Client: The target is a bacterial acyl carrier protein: MEELMEILNNLHPDVDFAGCKNLVDGKILDSFDIITIISEVAEVFDVTISAKYIVPENFNSAEALYALIQRLEDEE

The starting antibody Fv, numbered sequentially along each chain, is: VH: QVQLQQWGAGLLKPSETLSLTCAVYGGSLGIYILSWIRQPPGKGLEWIGEILVEAIIWYNPSLKSRVTMSVDTSKNQFSLKVSSVTAADTAVYFCARRGDDPEVRYVWGKGTTVTVSS VL: QSVLTQPPSASGTPGQRVSISCSGSSSNIGRSSVWWYQQLPGTAPKLLIFQNNLRPSGVPDRFSGSKSGTSASLAISGLRSEDEADYYCAAWDKSLSAQVFGTGTKVTVL

Predicted complex (target, then binder):
């Protein structure tokens, strides 16, 4: 969780990711932000987020994104 | 090497729906950004919108009420619809595909001329 | 409707340097990277510069980009007749949640 928050805060230091639940639906993240997050997650967590998981539900909050990362780590 | 081929109806009457399709050859739809951009005759470029993969969409706010974009992954295609067209929608329409690294995967279609009659 | 402003034209003789300005705001160029496109007559735009100052493979090093504050600039050194084209800057606008393009600059080689 702390590693994910570091990735997010480096992208947008002025956003409260801990409290936000509409990162995509509220247009807080743009398309390059999401591609960057996917790339950084692959480097930090050694997890590939494939196309089918790139949906608003998984990116609208830091909590939802972290839950996805943990699930993909466990499916090795 | 990735190439885009685009097609759709080029001559429309006012109030009709514009429908354009763009197919990706030499690659997949993958993790990338799919965009539509238009250019009225003798004028500059206007971004219509973009799709990340197939589920996260951004539209130009000035067009949002009339525009729908979609992806058909089984055909490696993505599409644009513009409802209730007027003469102001006359333009060349381009599709484009880009990823995080433009050196590898940034391409535009050749354009489709759309004319809305009076 | 937020538009990045460019001069409508620029010109030079072969071998000269031409610069094209792109004037934006804190919601676009001030917060987002600048991209430049070259559009030859009758063709689709081609990416010329990305992320303010980077060149894709195949773009000559006589094309360079820069950004300062809310403005950006494209420079063409060693101007050649094939550089006669329209040039557009582009950036994401954070307040509109949209990509915006500049008004375009026609470069003429005299």

Consultant: All structures and binding effects here are computed, not measured.

Client: I need a binder at least as good as the start. Does VH Trp58Ile + VH Arg98Lys clear that bar?

Consultant: No, it is predicted to fall short. In CDR-H2, Trp58 covers target Asp30, Ser31 and Ile34, whereas the smaller isoleucine reaches only Lys27. In CDR-H3, lysine largely loses arginine's contact with target Phe32. VL Lys94 also loses both its salt bridges.

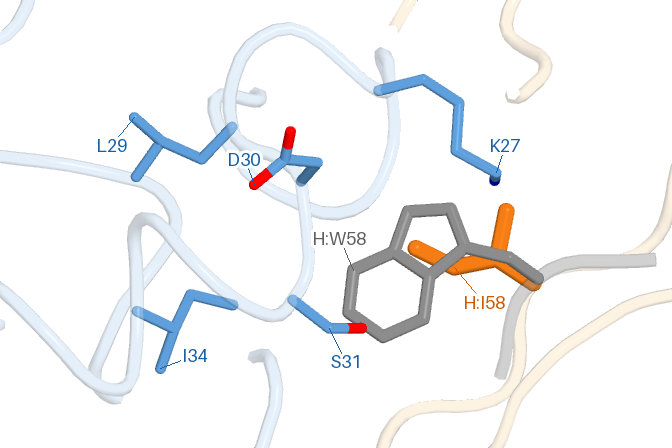
VH Trp58Ile, old side chain gray and new orange, beside target Lys27, Asp30, Ser31 and Ile34 in blue. In every panel, a dashed line is a polar contact in that particular model; the discussion ignores those that don't recur across predictions.

Client: Should VH Ile56Leu + VH Arg98Tyr be considered a downgrade?

Consultant: No, the prediction is a lateral move, so the start remains the working design. Leucine keeps most of this CDR-H2 position's hydrophobic contacts but loses target Ile34, while tyrosine retains target Phe32 and adds Ile35. These may offset each other.

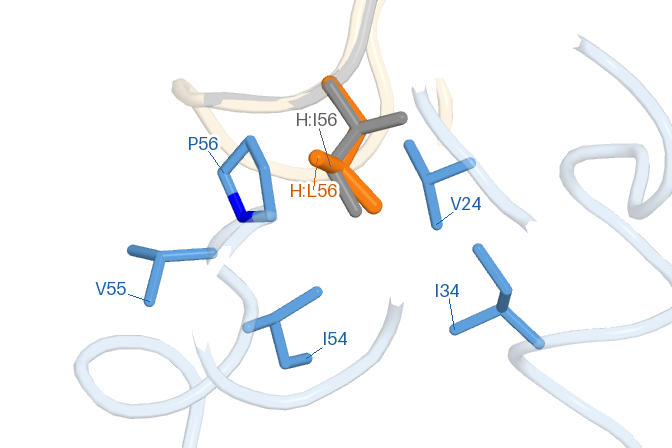
VH Ile56Leu among target Val24, Ile34, Ile54, Val55 and Pro56.

Client: If I drop VH Leu52His + VH Ile56Val, am I missing a better binder?

Consultant: No, drop it; predicted binding declines sharply. No reliable bound structure emerges to explain why. Leu52 in CDR-H2 ordinarily meets target Ile34, Ile35 and Ile54, a greasy patch that may suit polar histidine poorly, and valine shortens another hydrophobic side chain.

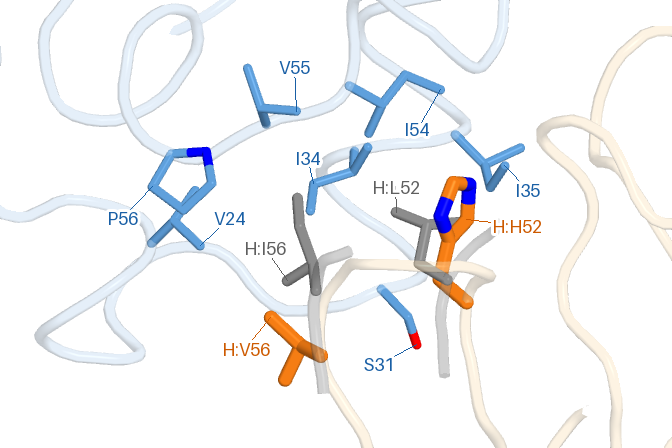
VH Leu52His + VH Ile56Val near target Val24, Ile34, Ile35 and Ile54.

Client: True or false: VH Ile33Trp + VH Ile56Leu costs some binding.

Consultant: True, a loss is predicted. Tryptophan in CDR-H1 keeps target Ser31 and Ile35 and adds a backbone hydrogen bond, but VH Leu52 loses target Ile34 and Ile35, suggesting crowding. Leucine retains only target Val24 and Pro56.

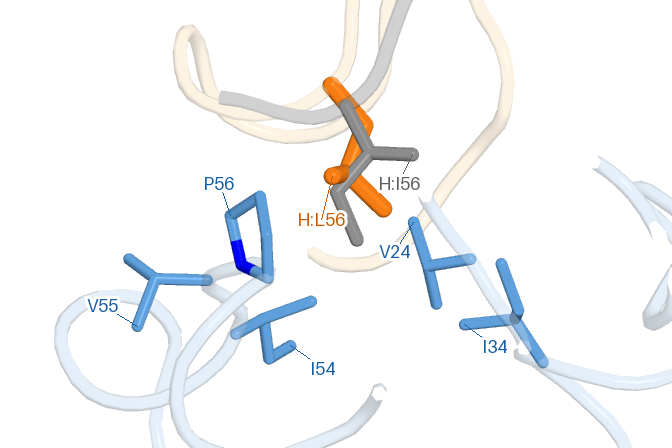
VH Ile56Leu with target Val24, Ile34, Ile54 and Pro56.

Client: VH Glu103Arg + VL Lys94Arg: keep or toss?

Consultant: Keep; predicted binding improves, making this the working design. Arg94 in CDR-L3 preserves lysine's salt bridges to target Asp30 and Asp33, and its broader charged group adds hydrogen bonds to His12 and the Ile28 backbone. VH position 103 has no steady contact either way, though an indirect contribution remains possible.

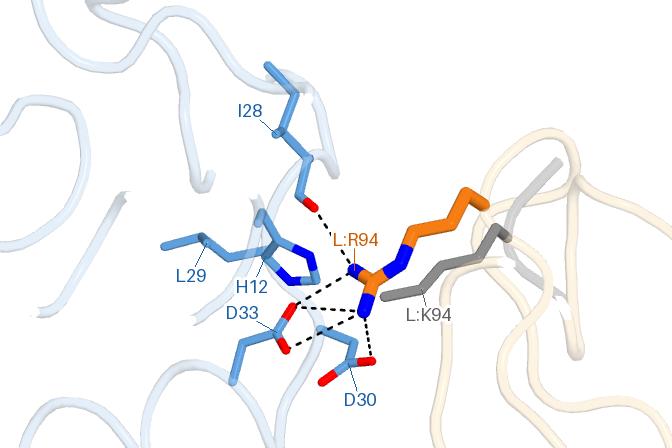
VL Lys94Arg beside target His12, Ile28, Asp30 and Asp33.

Client: Does VH Gly30Phe + VH Ile56Met leave binding intact?

Consultant: No, it is expected to impair binding. Phenylalanine in CDR-H1 rests against target Ala51, which glycine only grazes. Methionine reaches beyond isoleucine's current partners, target Val24 and Pro56, to Ile34, Ile54, Val55 and Phe59. These added contacts don't explain the decline.

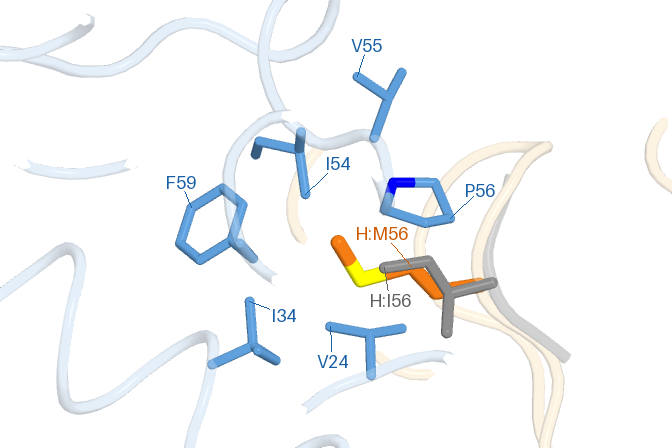
VH Ile56Met among target Val24, Ile34, Pro56 and Phe59.

Client: Does VH Val53Phe + VH Trp58Phe at least match the working design?

Consultant: No, its computed binding falls short. Phe53 keeps target Ala51 but loses Ile54. Phe58 lacks the ring NH with which tryptophan now bonds to the target's Leu29 backbone, and gives up Ile34. VL Arg94 also loses its bridge to target Asp30.

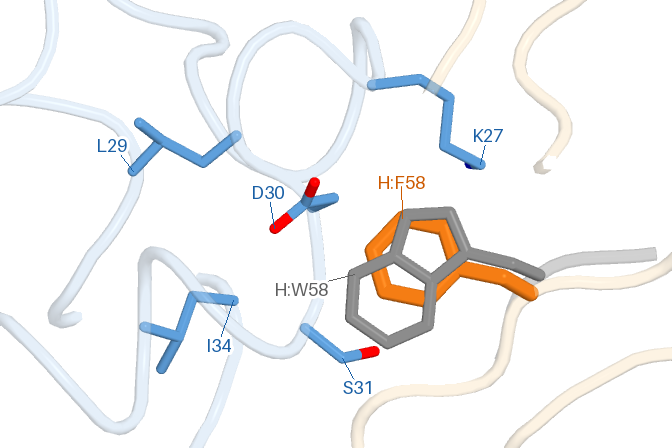
VH Trp58Phe near target Lys27, Leu29, Asp30 and Ile34.

Client: Is VH Leu52Ile + VL Ser97Lys a downgrade?

Consultant: Yes, a predicted downgrade. Isoleucine, branching nearer the backbone, trades target Ile35 and Ile54 for Ser31. Lysine in CDR-L3 loses serine's hydrogen bond to the target's Lys27 backbone, and VL Arg94 switches from target Asp30 and Asp33 to Asp14.

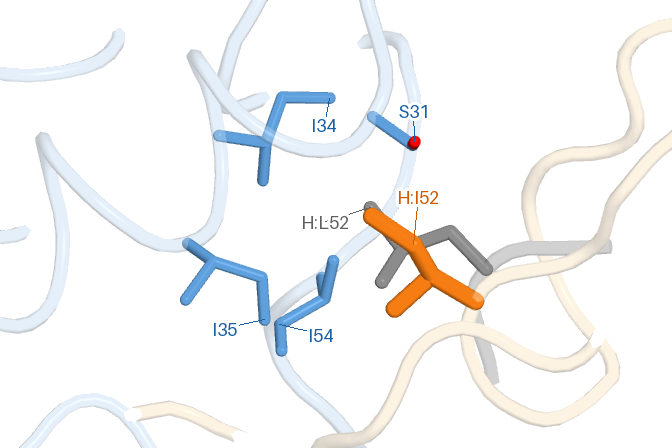
VH Leu52Ile with target Ser31, Ile34, Ile35 and Ile54.

Client: Would dropping VH Trp58Thr + VL Arg94Lys mean missing a better binder?

Consultant: No, drop it; modelled binding declines. Threonine hydrogen-bonds to target Lys27 but abandons all of tryptophan's partners. Lysine only brushes target His12 and Ile28, without the salt bridges it makes in the starting design, so those may depend on its surroundings.

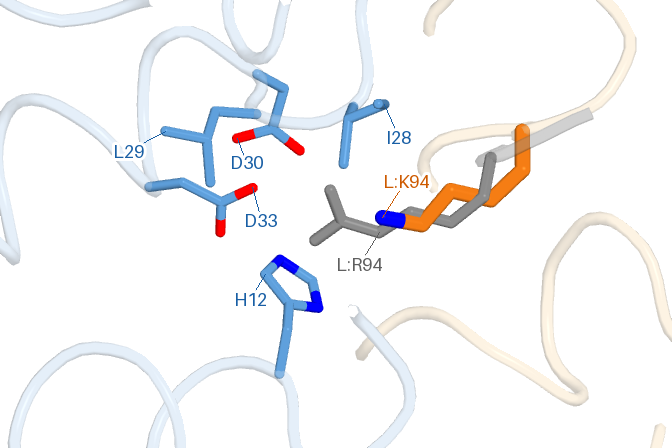
VL Arg94Lys beside target His12, Ile28, Asp30 and Asp33.

Client: True or false: VH Leu52Ile + VH Trp58Arg sacrifices binding.

Consultant: False; predicted binding is about the same, and the working design stands. Isoleucine again loses target Ile35 and Ile54. Arginine shifts the packing to target Lys27, but keeps the Leu29 backbone hydrogen bond and adds one to the Val24 backbone, which may compensate.

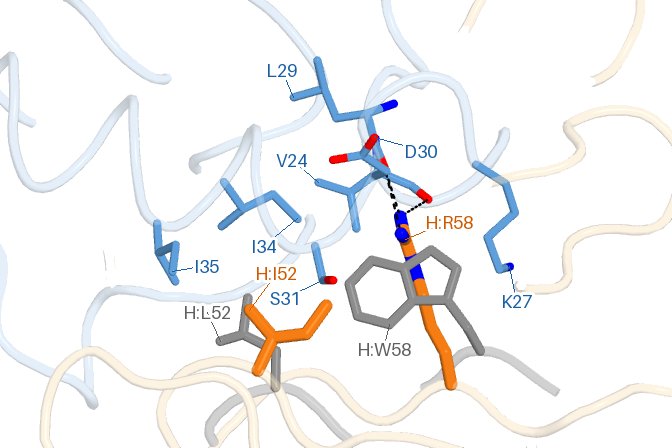
VH Leu52Ile + VH Trp58Arg near target Val24, Lys27, Leu29 and Ile34.

Client: VL Arg31Tyr + VL Arg94Gln: keep or toss?

Consultant: Either; computed binding is essentially unaffected, so the working design stays. Glutamine forfeits Arg94's salt bridges and hydrogen bonds. However, tyrosine in CDR-L1, replacing an arginine that hardly reaches the target, hydrogen-bonds to target His12 and Ile28, plausibly taking over part of that role.

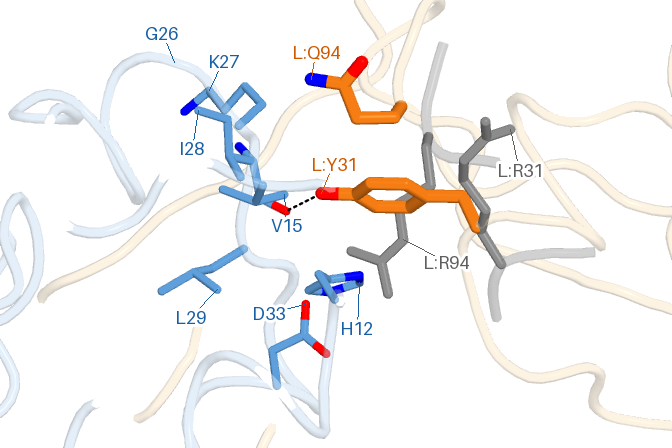
VL Arg31Tyr + VL Arg94Gln with target His12, Lys27, Ile28 and Asp33.

Client: Does VH Ile33Lys + VL Trp92Tyr leave binding intact?

Consultant: No, the predicted damage is large. Lysine loses target Ile35 and puts a charge beside a hydrophobic surface, a likely penalty. Tyrosine in CDR-L3 keeps target Asp30 and bonds to the Lys27 backbone, but VL Arg94's bridge to Asp30 disappears. This trial cannot separate the substitutions.

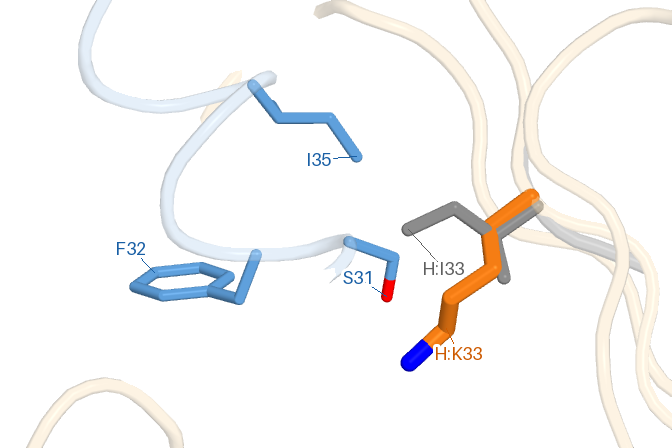
VH Ile33Lys beside target Ser31, Phe32 and Ile35.

Client: I need to equal the working design or beat it. Does VH Leu52Tyr + VL Arg94His qualify?

Consultant: No, it is predicted to fall far short, and its placement on the target is too uncertain to read. Tyrosine may be too bulky for leucine's spot among the target's isoleucines, while the shorter, mostly neutral histidine is unlikely to reproduce arginine's salt bridges.

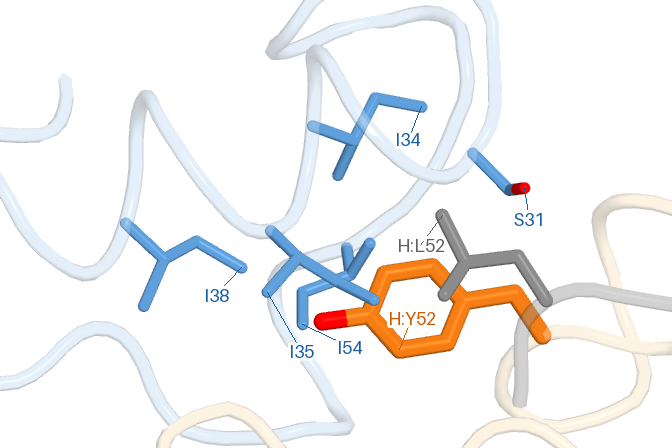
VH Leu52Tyr among target Ile34, Ile35, Ile38 and Ile54.

Client: Should I count VH Trp58His + VH Asp100Gly as a downgrade?

Consultant: Yes, weaker binding is expected. Histidine contacts only target Lys27, losing tryptophan's broad packing and its Leu29 hydrogen bond. Position 100 in CDR-H3 scarcely meets the target with either residue, although glycine could loosen the loop.

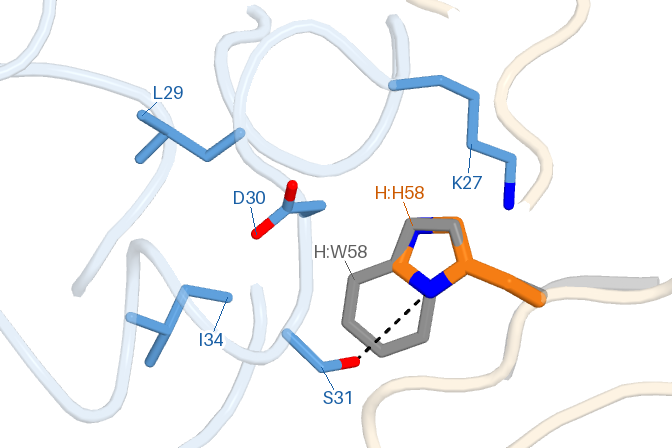
VH Trp58His near target Lys27, Leu29, Ser31 and Ile34.

Client: If VH Ile57Val + VL Arg94Met leaves the panel, do I lose a better binder?

Consultant: No, let it go; predicted binding declines. Valine preserves the hydrogen bond to target Lys27, which uses the binder's backbone. Uncharged methionine merely leans on target Ile28, and the loss of arginine's salt bridges and hydrogen bonds is the likelier cause.

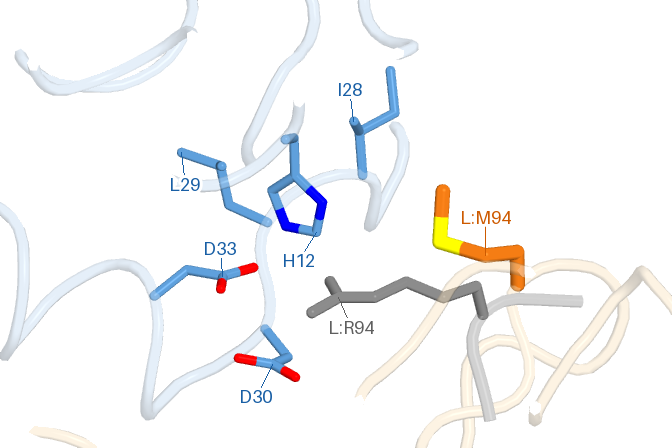
VL Arg94Met with target His12, Ile28, Asp30 and Asp33.

Client: True or false: VH Trp58Thr + VL Gln51Gly gives up some binding.

Consultant: True, according to the prediction. Threonine again exchanges tryptophan's contacts for target Lys27 alone, while glycine in CDR-L2 removes the side chain lying against target Phe32. Both losses may matter.

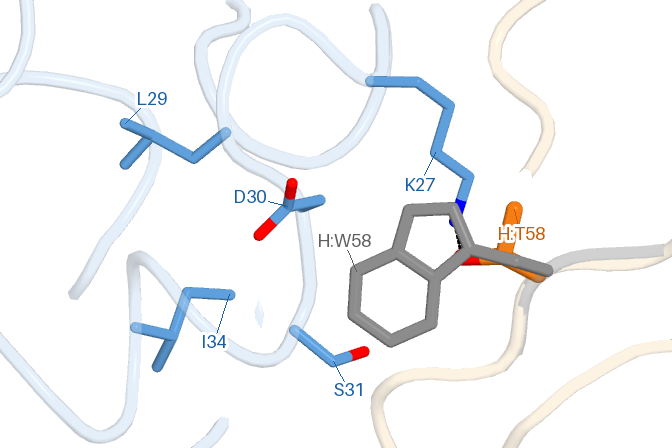
VH Trp58Thr beside target Lys27, Leu29, Asp30 and Ile34.

Client: VH Leu34Trp + VH Ala55Tyr: keep or toss?

Consultant: Keep; modelled binding improves, and this becomes the working design. Tyrosine in CDR-H2 meets target Val55 as alanine does, perhaps covering it better, and VH Ile56 regains target Ile34. VH position 34 has no steady target contact before or after, but tryptophan might reshape CDR-H1's support. Neither substitution can be credited alone.

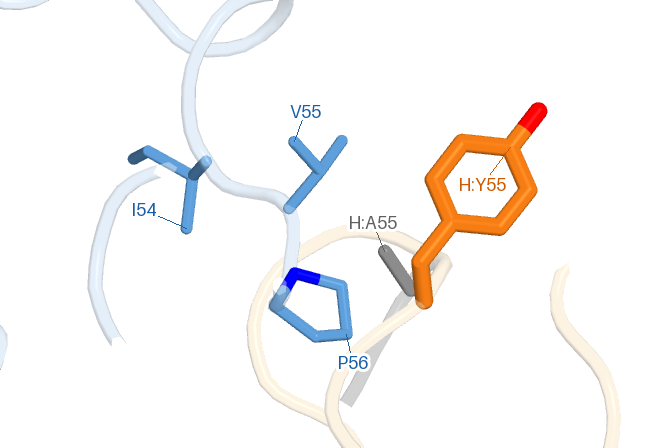
VH Ala55Tyr near target Ile54, Val55 and Pro56.

Client: Which design is best overall?

Consultant: The one carrying VH Leu34Trp + VH Ala55Tyr + VH Glu103Arg + VL Lys94Arg. It is predicted to bind far better than the start, with moderate confidence in the modelled interface. Its sequence is: VH: QVQLQQWGAGLLKPSETLSLTCAVYGGSLGIYIWSWIRQPPGKGLEWIGEILVEYIIWYNPSLKSRVTMSVDTSKNQFSLKVSSVTAADTAVYFCARRGDDPRVRYVWGKGTTVTVSS VL: QSVLTQPPSASGTPGQRVSISCSGSSSNIGRSSVWWYQQLPGTAPKLLIFQNNLRPSGVPDRFSGSKSGTSASLAISGLRSEDEADYYCAAWDRSLSAQVFGTGTKVTVL

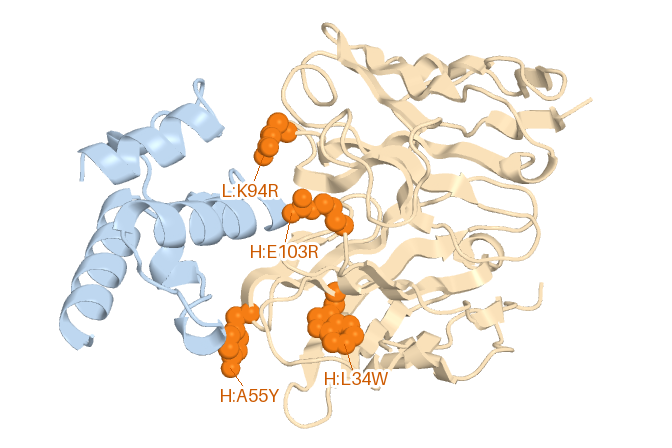
The final complex, target pale blue and binder pale orange, with side chains that differ from the start as orange spheres.

Client: What does this target want from a binder?

Consultant: The predictions favor hydrophobic side chains at VH 31, 33, 52, 53 and 56, covering the target's surface around Ile34, Ile35, Ala51 and Ile54. Fit seems to matter more than added contact. VH 52 suits leucine, with isoleucine tolerated in one pairing, while VH 55 has room for tyrosine.

At VH 58 they favor tryptophan, or arginine in one pairing; both donate a hydrogen bond to the target's Leu29 backbone. At VL 94 they favor arginine, facing target Asp30, Asp33 and His12, although glutamine holds level alongside VL Tyr31.

They argue against smaller residues at VH 58, histidine or tyrosine at VH 52, lysine or tryptophan at VH 33, and removing VL 94's polar contacts without replacement. Because every substitution comes paired with another, each of these preferences remains an inference.